Q: What surface does this minibinder cover on its target, pyrrolidone-carboxylate peptidase from Bacillota?

The target is: MKILVTGFDPFGGETINPAWEAVKQLPETLNGATIKKIQIPTVFHDSADVVFKEIDTFSPDVVLCIGQAGGRVGVTPERVAINVDDARIPDNKGKQPIDVCIQPDGEPAYFSTLPIKAMVNNMKKEGVPSSVSNSAGTFVCNHIMYQVLYYLSKHYPESQGGFIHVPFIPTQVVDKPTEPSMSLDDIVKGLTSSLKTIVDYHGKNDDKLVGGQTH

The starting binder is: QNDMTEEEIEALAREIANLIMEPIRRQRRERREEGGDDDDAEEDAAIERQFQDLLRRARRGAREYAAR

The predicted pose of the binder on its target:
């Protein structure tokens, strides 16, 4: 079983991307799976081109993309990606698509094919806060999730794909007292737990989500 | 077997369709403010038809997901 995991390059003048720093710490083998890790550009379409080439050459059974979303209190597998780029800020090449369809012949949305409910359940059992997110935004993270699911649906229908957002790490919020954060070690623990769940559930149905939120 | 109720499926589908349509509706509004086409009932109807098509397709996708 082969898993491709991606993280983004640094963005917004930063010297590191904590999602990529976490991905780098993931093992190269896990429960009999081979894990290949690549860094992708924070650039609309260029990110997808890199991943498409890697899918074609590596032939992964699973594609898992990792990005960072500030303001989140836990590790959040994304349920859905939508067919629109609508960027509030430019990407790393200065592109800022407004109201732009990602794939004209694609569906309005594609849904994760990963066992995201089981991933959340197992992360929580291991002490890592987690929940399913219904919105990956409309920036490069949603873009790559949409593009990967679109590409797999057309060319590799047996392959699974999805996206996980991770929170800020503490060094990013030292001057932002109301912003939540999670240690890099706990992020790595959550991603490792997620990969174990993906391997365990390969070819199986996902868990059912129990109840709603209590708040 | 589904992890989403019909109400949750509908809410998600509407959110998806609205997010896709918002830029199109914004551009229509901006053209009106600039003194563009003055008889736009047909354009407004076409935008509504586009929204309903997106909603129907998003609803179908969400139902297929929930059934997995």
């Amino acid at each position: 079983m082969k898993i491709l995991v991606t993280g983004f390059d640094p963005f917004g003048g930063e010297t590191i991307n904590p999602a990529w720093e976490a991905v780098k710490q993931l093992p190269e083998t896990l429960n009999g799976a081979t894990i290949k890790k690549i860094q992708i550009p924070t650039v609309f379409h260029d990110s997808a081109d890199v991943v498409f080439k890697e899918i074609d050459t590596f032939s992964p059974d699973v594609v898992l993309c990792i990005g960072q979303a500030g303001g989140r209190v836990g590790v959040t597998p994304e349920r859905v990606a939508i067919n629109v780029d609508d960027a509030r800020i430019p990407d790393n090449k200065g592109k800022q698509p407004i109201d732009v369809c990602i794939q004209p012949d694609g569906e309005p949305a594609y849904f994760s094919t990963l066992p995201i409910k089981a991933m959340v359940n197992n992360m929580k059992k291991e002490g890592v806060p987690s929940s399913v997110s219904n919105s990956a935004g409309t920036f490069v993270c949603n873009h790559i999730m949409y593009q990967v699911l679109y590409y797999l649906s057309k060319h590799y229908p047996e392959s699974q794909g999805g996206f996980i957002h991770v929170p800020f790490i503490p060094t990013q919020v030292v001057d932002k007292p109301t912003e939540p954060s999670m240690s890099l070690d706990d992020i790595v623990k959550g991603l490792t737990s997620s990969l174990k769940t993906i391997v365990d559930y390969h070819g199986k149905n996902d868990d059912k989500l129990v109840g709603g939120q209590t708040h | 077997q589904n992890d989403m109720t019909e109400e949750e499926i509908e809410a998600l589908a509407r959110e998806i369709a609205n997010l896709i349509m918002e830029p199109i509706r914004r551009q229509r509004r901006e053209r009106r403010e600039e003194g563009g086409d003055d008889d736009d009932a047909e354009e407004d109807a076409a935008i509504e038809r586009q929204f309903q098509d997106l909603l129907r397709r998003a609803r179908r996708g969400a139902r297929e997901y929930a059934a997995r």

A: Its two helices lie across a patch made mostly of strands and loops, where the target's nonpolar I82, V84, P108, A109 and F111 sit among charged R79, D99, E107 and K117. All structures and binding outcomes here are computed, not measured. Each round is compared with the parent, the best design so far.

Q: The binder's L54, in helix 2, rests on target P108. Is binding predicted to be better or worse after L to M at position 54?

A: Neither, it should be similar, so the parent stays. Methionine meets the same proline, apparently an even trade of nonpolar side chains.

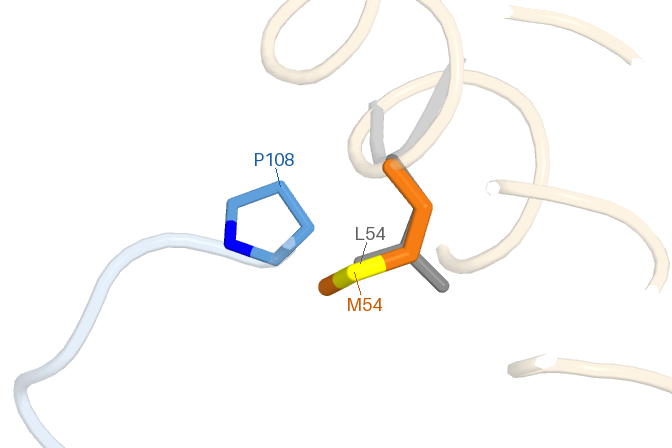
L to M at position 54 beside target P108, with the old side chain gray, the new one orange and the target blue. Each close-up shows one of several predicted models, with close polar atoms joined by dashes; the discussion ignores those that don't recur across predictions.

Q: Say we put in E to R at position 33, a helix 1 site with no lasting target contact. Predicted gain, loss, or no real change?

A: No real change. Arginine also stays clear of the target, which probably makes the charge reversal unimportant.

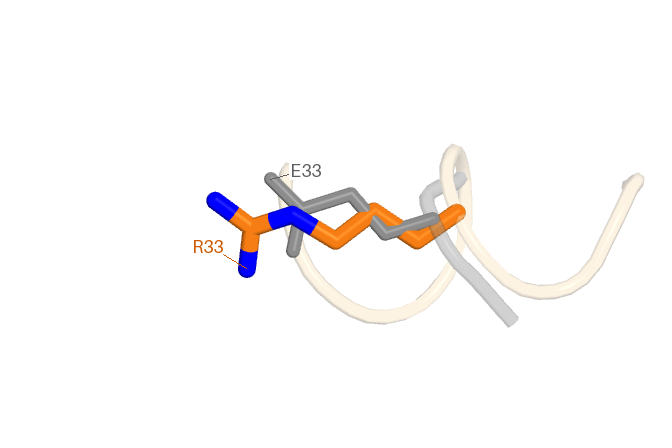
E to R at position 33, with the old binder laid onto the new pose and no target residue near enough to draw.

Q: In helix 2, G61 grazes target F111. Would G to Y at position 61 be a gain or a loss?

A: A large predicted loss. The binder no longer has a reliable placement, perhaps because a ring cannot fit where glycine lets the helix lie close.

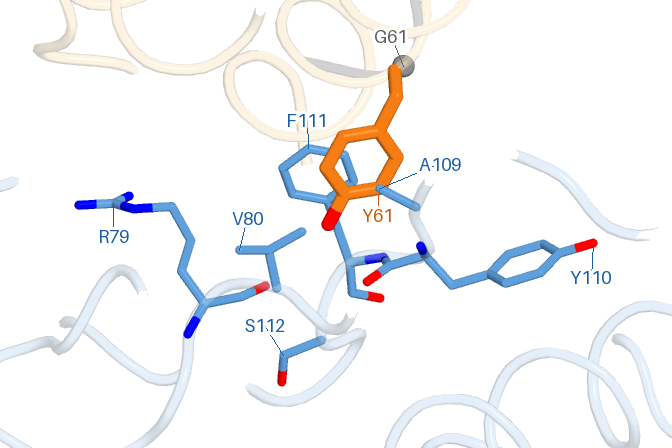
G to Y at position 61, laid onto the earlier pose, with target R79, V80 and A109 through S112.

Q: I16, in helix 1, nestles against target I82, P108 and A109. Weaker or stronger with I to M at position 16?

A: Much weaker, by prediction, with no clear docking position. Methionine is also nonpolar, so isoleucine's compact, branched shape seems to matter.

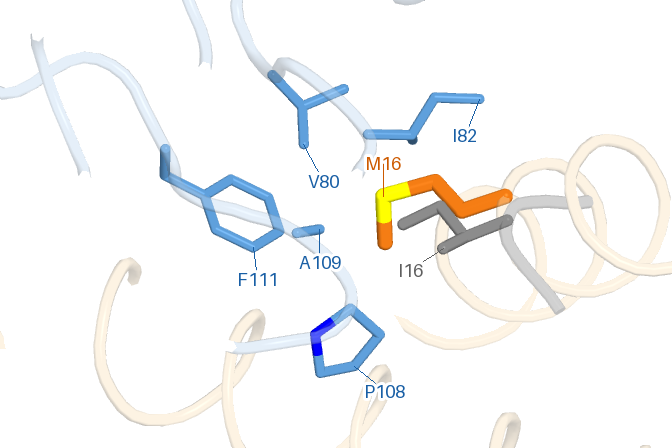
I to M at position 16, among target V80, I82, P108, A109 and F111.

Q: The binder's loop residue M4 leans on target R79, and its G61 skims target F111. Would M to Y at position 4 with G to E at position 61 bind any differently from the parent?

A: Yes, more weakly in the prediction. Y4 hydrogen-bonds to target R79, which loses its salt bridge to binder D3. E61 presses against target F111 and the like-charged E107. Repulsion and crowding are plausible causes, though neither swap is isolated.

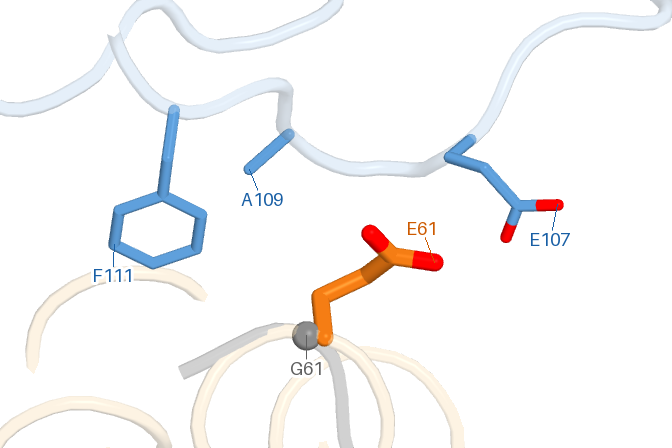
G to E at position 61, with target E107, A109 and F111.

Q: I20 in helix 1 touches target V84 and P108. R57 in helix 2 meets the target through a hydrogen bond to the G106 backbone, a salt bridge to E107 and packing against P108. Could I to E at position 20 with R to I at position 57 cost some grip?

A: Yes, the predicted grip loosens sharply, and the placement becomes uncertain. Putting charge on a nonpolar patch could be responsible, as could removing arginine's polar bonds.

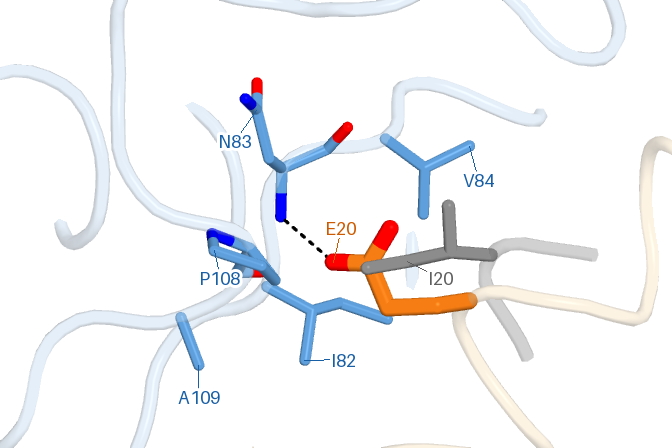
I to E at position 20, with target I82, N83, V84, P108 and A109.

Q: Y65, in helix 2, lies against target R79 and F111 and hydrogen-bonds to that arginine. Better or worse after Y to L at position 65?

A: Far worse, as modelled, with no convincing bound arrangement. Leucine lacks both the ring and the hydroxyl that probably suit this aromatic and charged pair.

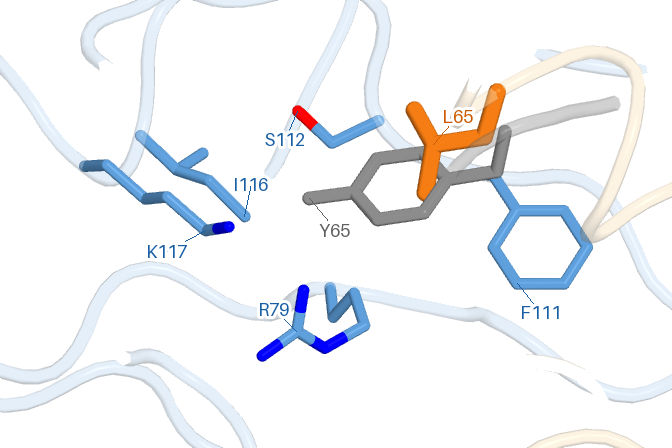
Y to L at position 65, with target R79, F111, S112, I116 and K117.

Q: Say we combine R to L at position 57 with Y to L at position 65, replacing the partners of target G106 through P108, R79 and F111. Gain, loss, or no real change?

A: A large computed loss, and the binder cannot be placed with confidence. The swap at 65 does that alone, so the cost at 57 is unclear.

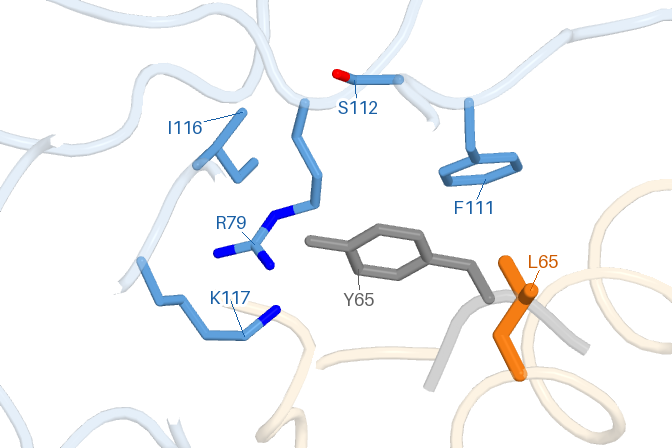
Y to L at position 65, laid onto the earlier pose, with target R79, F111, S112, I116 and K117.

Q: Would I to E at position 16, which faces target I82, P108 and A109, be a gain or a loss?

A: A heavy predicted loss, with no dependable pose. Burying a carboxylate here would likely strip away its water without supplying a charged partner.

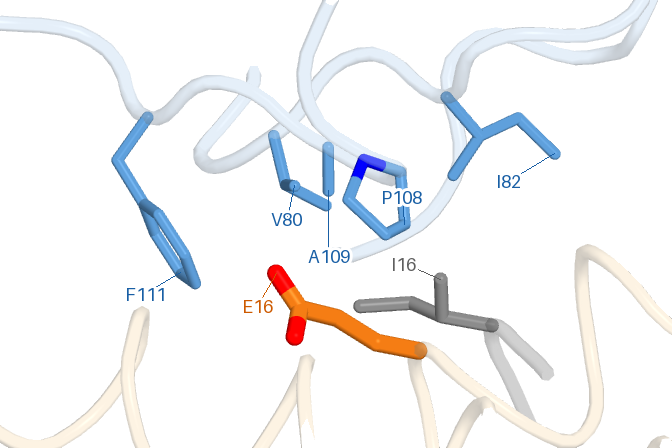
I to E at position 16, among target V80, I82, P108, A109 and F111.

Q: The parent's R57 still holds target G106 through P108, and its Y65 holds target R79 and F111. Weaker or stronger with R to V at position 57 and Y to E at position 65?

A: Weaker, as computed, and the pose shifts. V57 touches target P108 and A109, while E65 forms a salt bridge with target R79 and meets K117. These apparently fail to replace the arginine's bonds and the ring's packing, and binder D3 also loses its salt bridge.

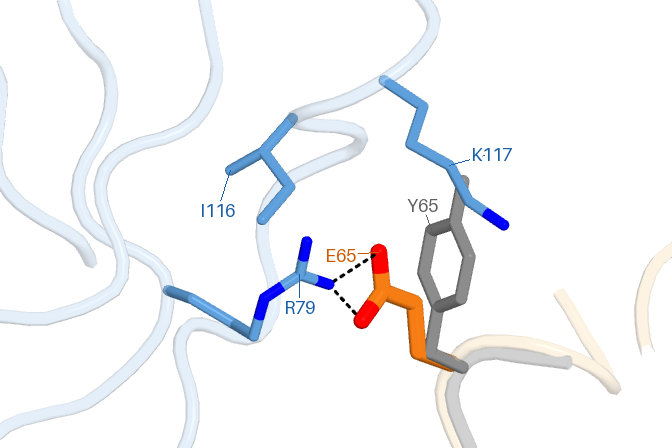
Y to E at position 65, with the old binder laid onto the new pose, near target R79, I116 and K117.

Q: Would Y to D at position 65 alone, replacing the ring against target R79 and F111, change binding?

A: Yes, it is expected to be far weaker, with no settled placement. Aspartate is short, and a negative charge near target R79 seems a poor substitute for the ring.

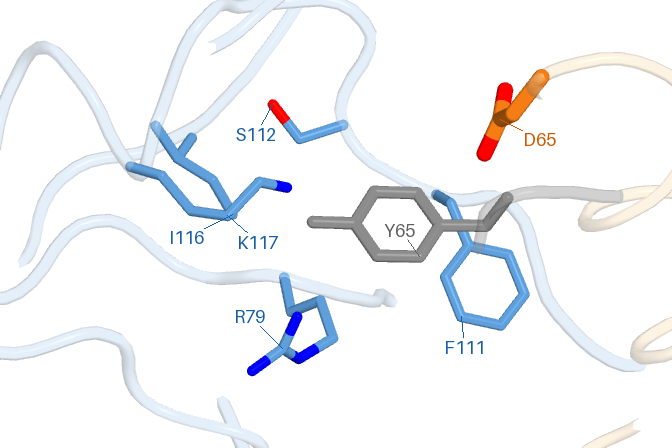
Y to D at position 65, laid onto the earlier pose, with target R79, F111, S112, I116 and K117.

Q: P23, in helix 1, sits against target D99. Could P to L at position 23 cost some grip?

A: Yes, the modelled grip loosens. Leucine keeps target D99 and reaches V100 and C101 too, so the contacts don't explain the loss.

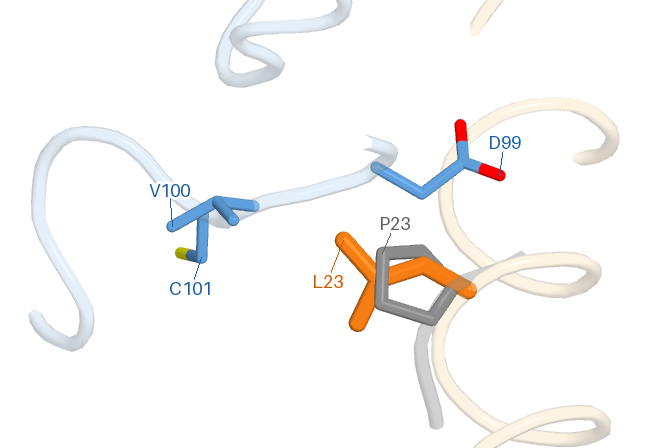
P to L at position 23, with the old binder laid onto the new pose, near target D99, V100 and C101.

Q: The binder's terminal R68 hydrogen-bonds to the backbone of target S112 and, through its own backbone, to target K208. Better or worse after R to F at position 68?

A: Worse, by prediction. Phenylalanine finds no stable contact, and binder A62 comes off target F111. This end probably needs a side chain that can donate hydrogen bonds.

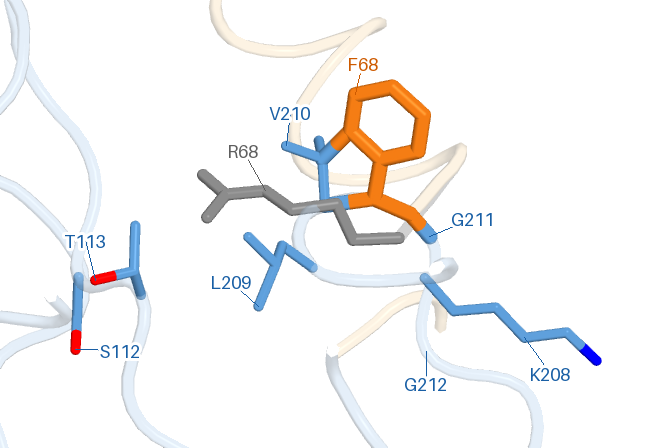
R to F at position 68, with target S112, T113 and K208 through G212.

Q: In the binder's opening loop, Q1 brushes target K208, while D3 pairs with target R79 and touches K117. Say we make Q to S at position 1 and D to Y at position 3. Gain, loss, or no real change?

A: A predicted gain, and this becomes the parent. S1 just reaches target K117, to which Y3's backbone hydrogen-bonds. Binder I20 picks up target I82, and binder P23 and R26 engage target D86, the latter by a salt bridge, although R68 loses its bond to target S112. The benefit may lie in this wider resettling, and neither swap can take sole credit.

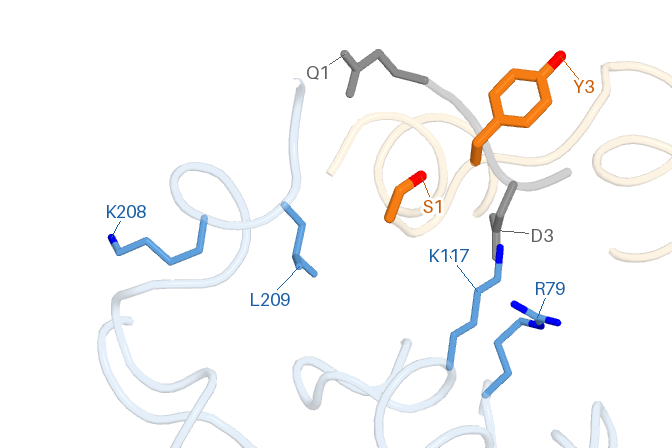
Q to S at position 1 and D to Y at position 3, with target R79, K117, K208 and L209.

Q: Now Q27 in helix 1 only skims target D99, as A62 in helix 2 does target F111. Would Q to K at position 27 with A to F at position 62 be a gain or a loss?

A: Neither one, as computed, so neither is kept. K27 has no steady partner. F62 packs against target F111, but binder L12, I16 and I20 give up some packing, which may cancel any benefit.

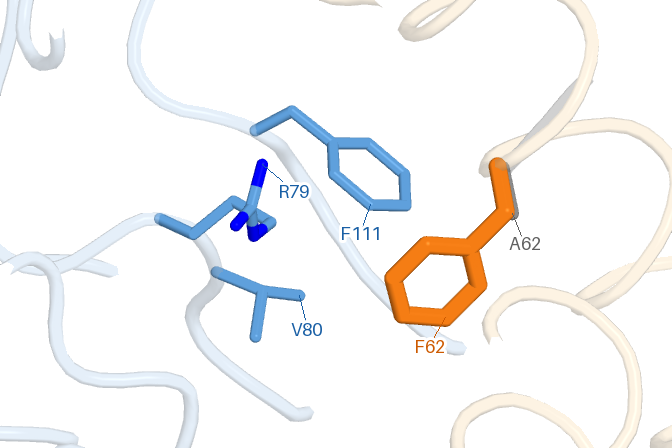
A to F at position 62, with target R79, V80 and F111.

Q: The binder's S1 grazes target K117, and I24 in helix 1 rests on target D99. Weaker or stronger with S to Y at position 1 and I to D at position 24?

A: Weaker, in the prediction. Y1 touches target P115 and Y201 and hydrogen-bonds to N205, while D24 loses contact. Lost packing or repulsion from target D99 may outweigh the additions, but the two swaps cannot be separated.

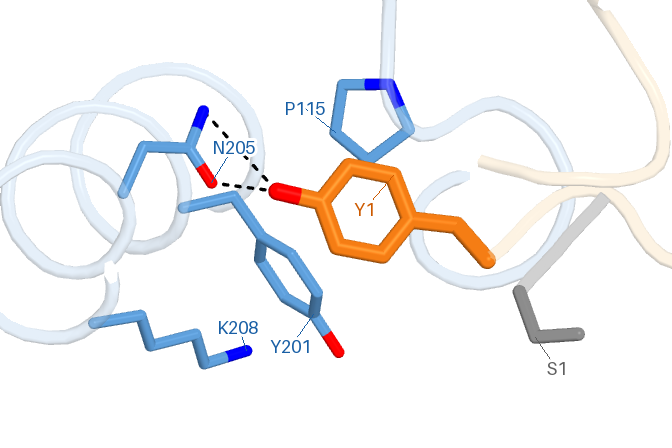
S to Y at position 1, with target P115, Y201, N205 and K208.

Q: A58, in helix 2, makes no consistent target contact. Would A to V at position 58 bind any differently from the parent?

A: Yes, more strongly by prediction, and it is carried forward. Valine reaches target P108, A109 and F111, plausibly filling a gap over nonpolar surface. Binder N2 also gains hydrogen bonds to the target backbone at L114, I116 and K117, while the recently added contacts with target I82 and D86 lapse.

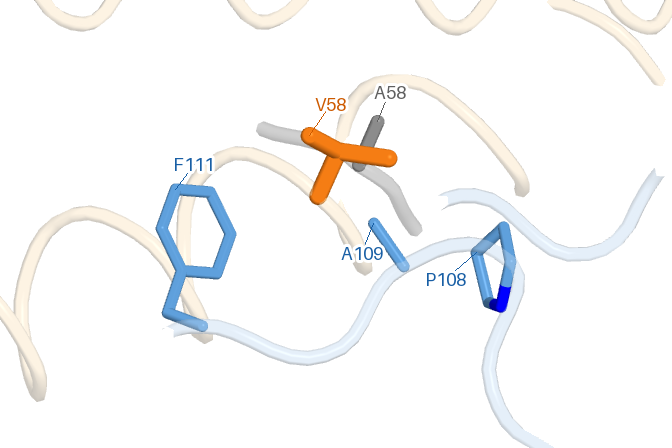
A to V at position 58, with target P108, A109 and F111.

Q: Binder L54 still rests on target P108. Could L to N at position 54 cost some grip?

A: No, the predicted grip tightens, giving a new parent. Asparagine hardly meets the proline, but binder L12, I16 and I20 gain packing on target R79, F111 and I82, respectively, while binder N2 and M4 lose some contacts. Since methionine here makes little difference, a smaller, polar residue may let helix 1 settle more favorably.

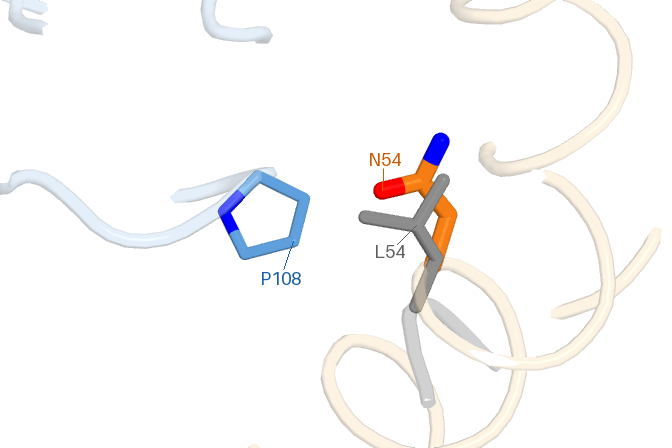
L to N at position 54, beside target P108.

Q: Which design comes out best overall?

A: The one carrying Q to S at position 1, D to Y at position 3, L to N at position 54 and A to V at position 58. It is predicted to bind far better than the start, with a confidently modelled interface.

Its sequence is: SNYMTEEEIEALAREIANLIMEPIRRQRRERREEGGDDDDAEEDAAIERQFQDNLRRVRRGAREYAAR

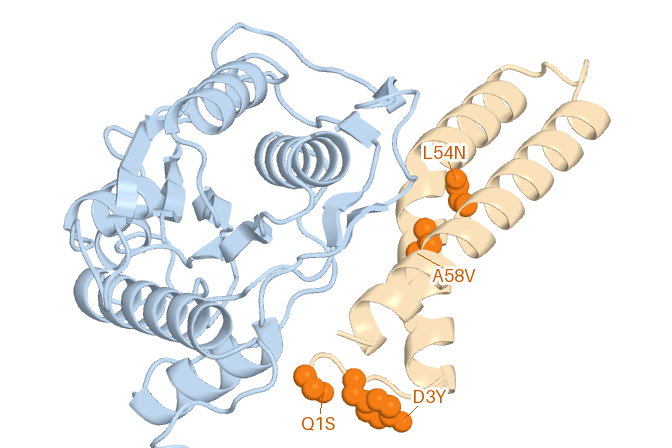
The whole final complex, with the target pale blue, the binder pale orange and the side chains that differ from the start as orange spheres.

Q: So what does this target want from a binder?

A: The predictions favor closely fitted nonpolar side chains over target V80, I82, P108 and F111, supplied by the binder's branched I16, I20 and V58 and small A62. Around them, they favor tyrosine at binder position 65 against target R79 and F111, and arginine at 68 for the target's S112 backbone. The best design also pairs its R57 and R60 with target E107 and its R26 with target D86, though no single swap tests those. Proline at 23, asparagine at 54 and the combination of S1 and Y3 complete the favored binder.

The predictions disfavor methionine or glutamate at 16, bulk in place of glycine at 61, losing the tyrosine at 65, leucine at 23 and phenylalanine at 68. Acids at 20, 24 and 61 and nonpolar replacements at 57 also look unfavorable, though that rests on paired swaps alone.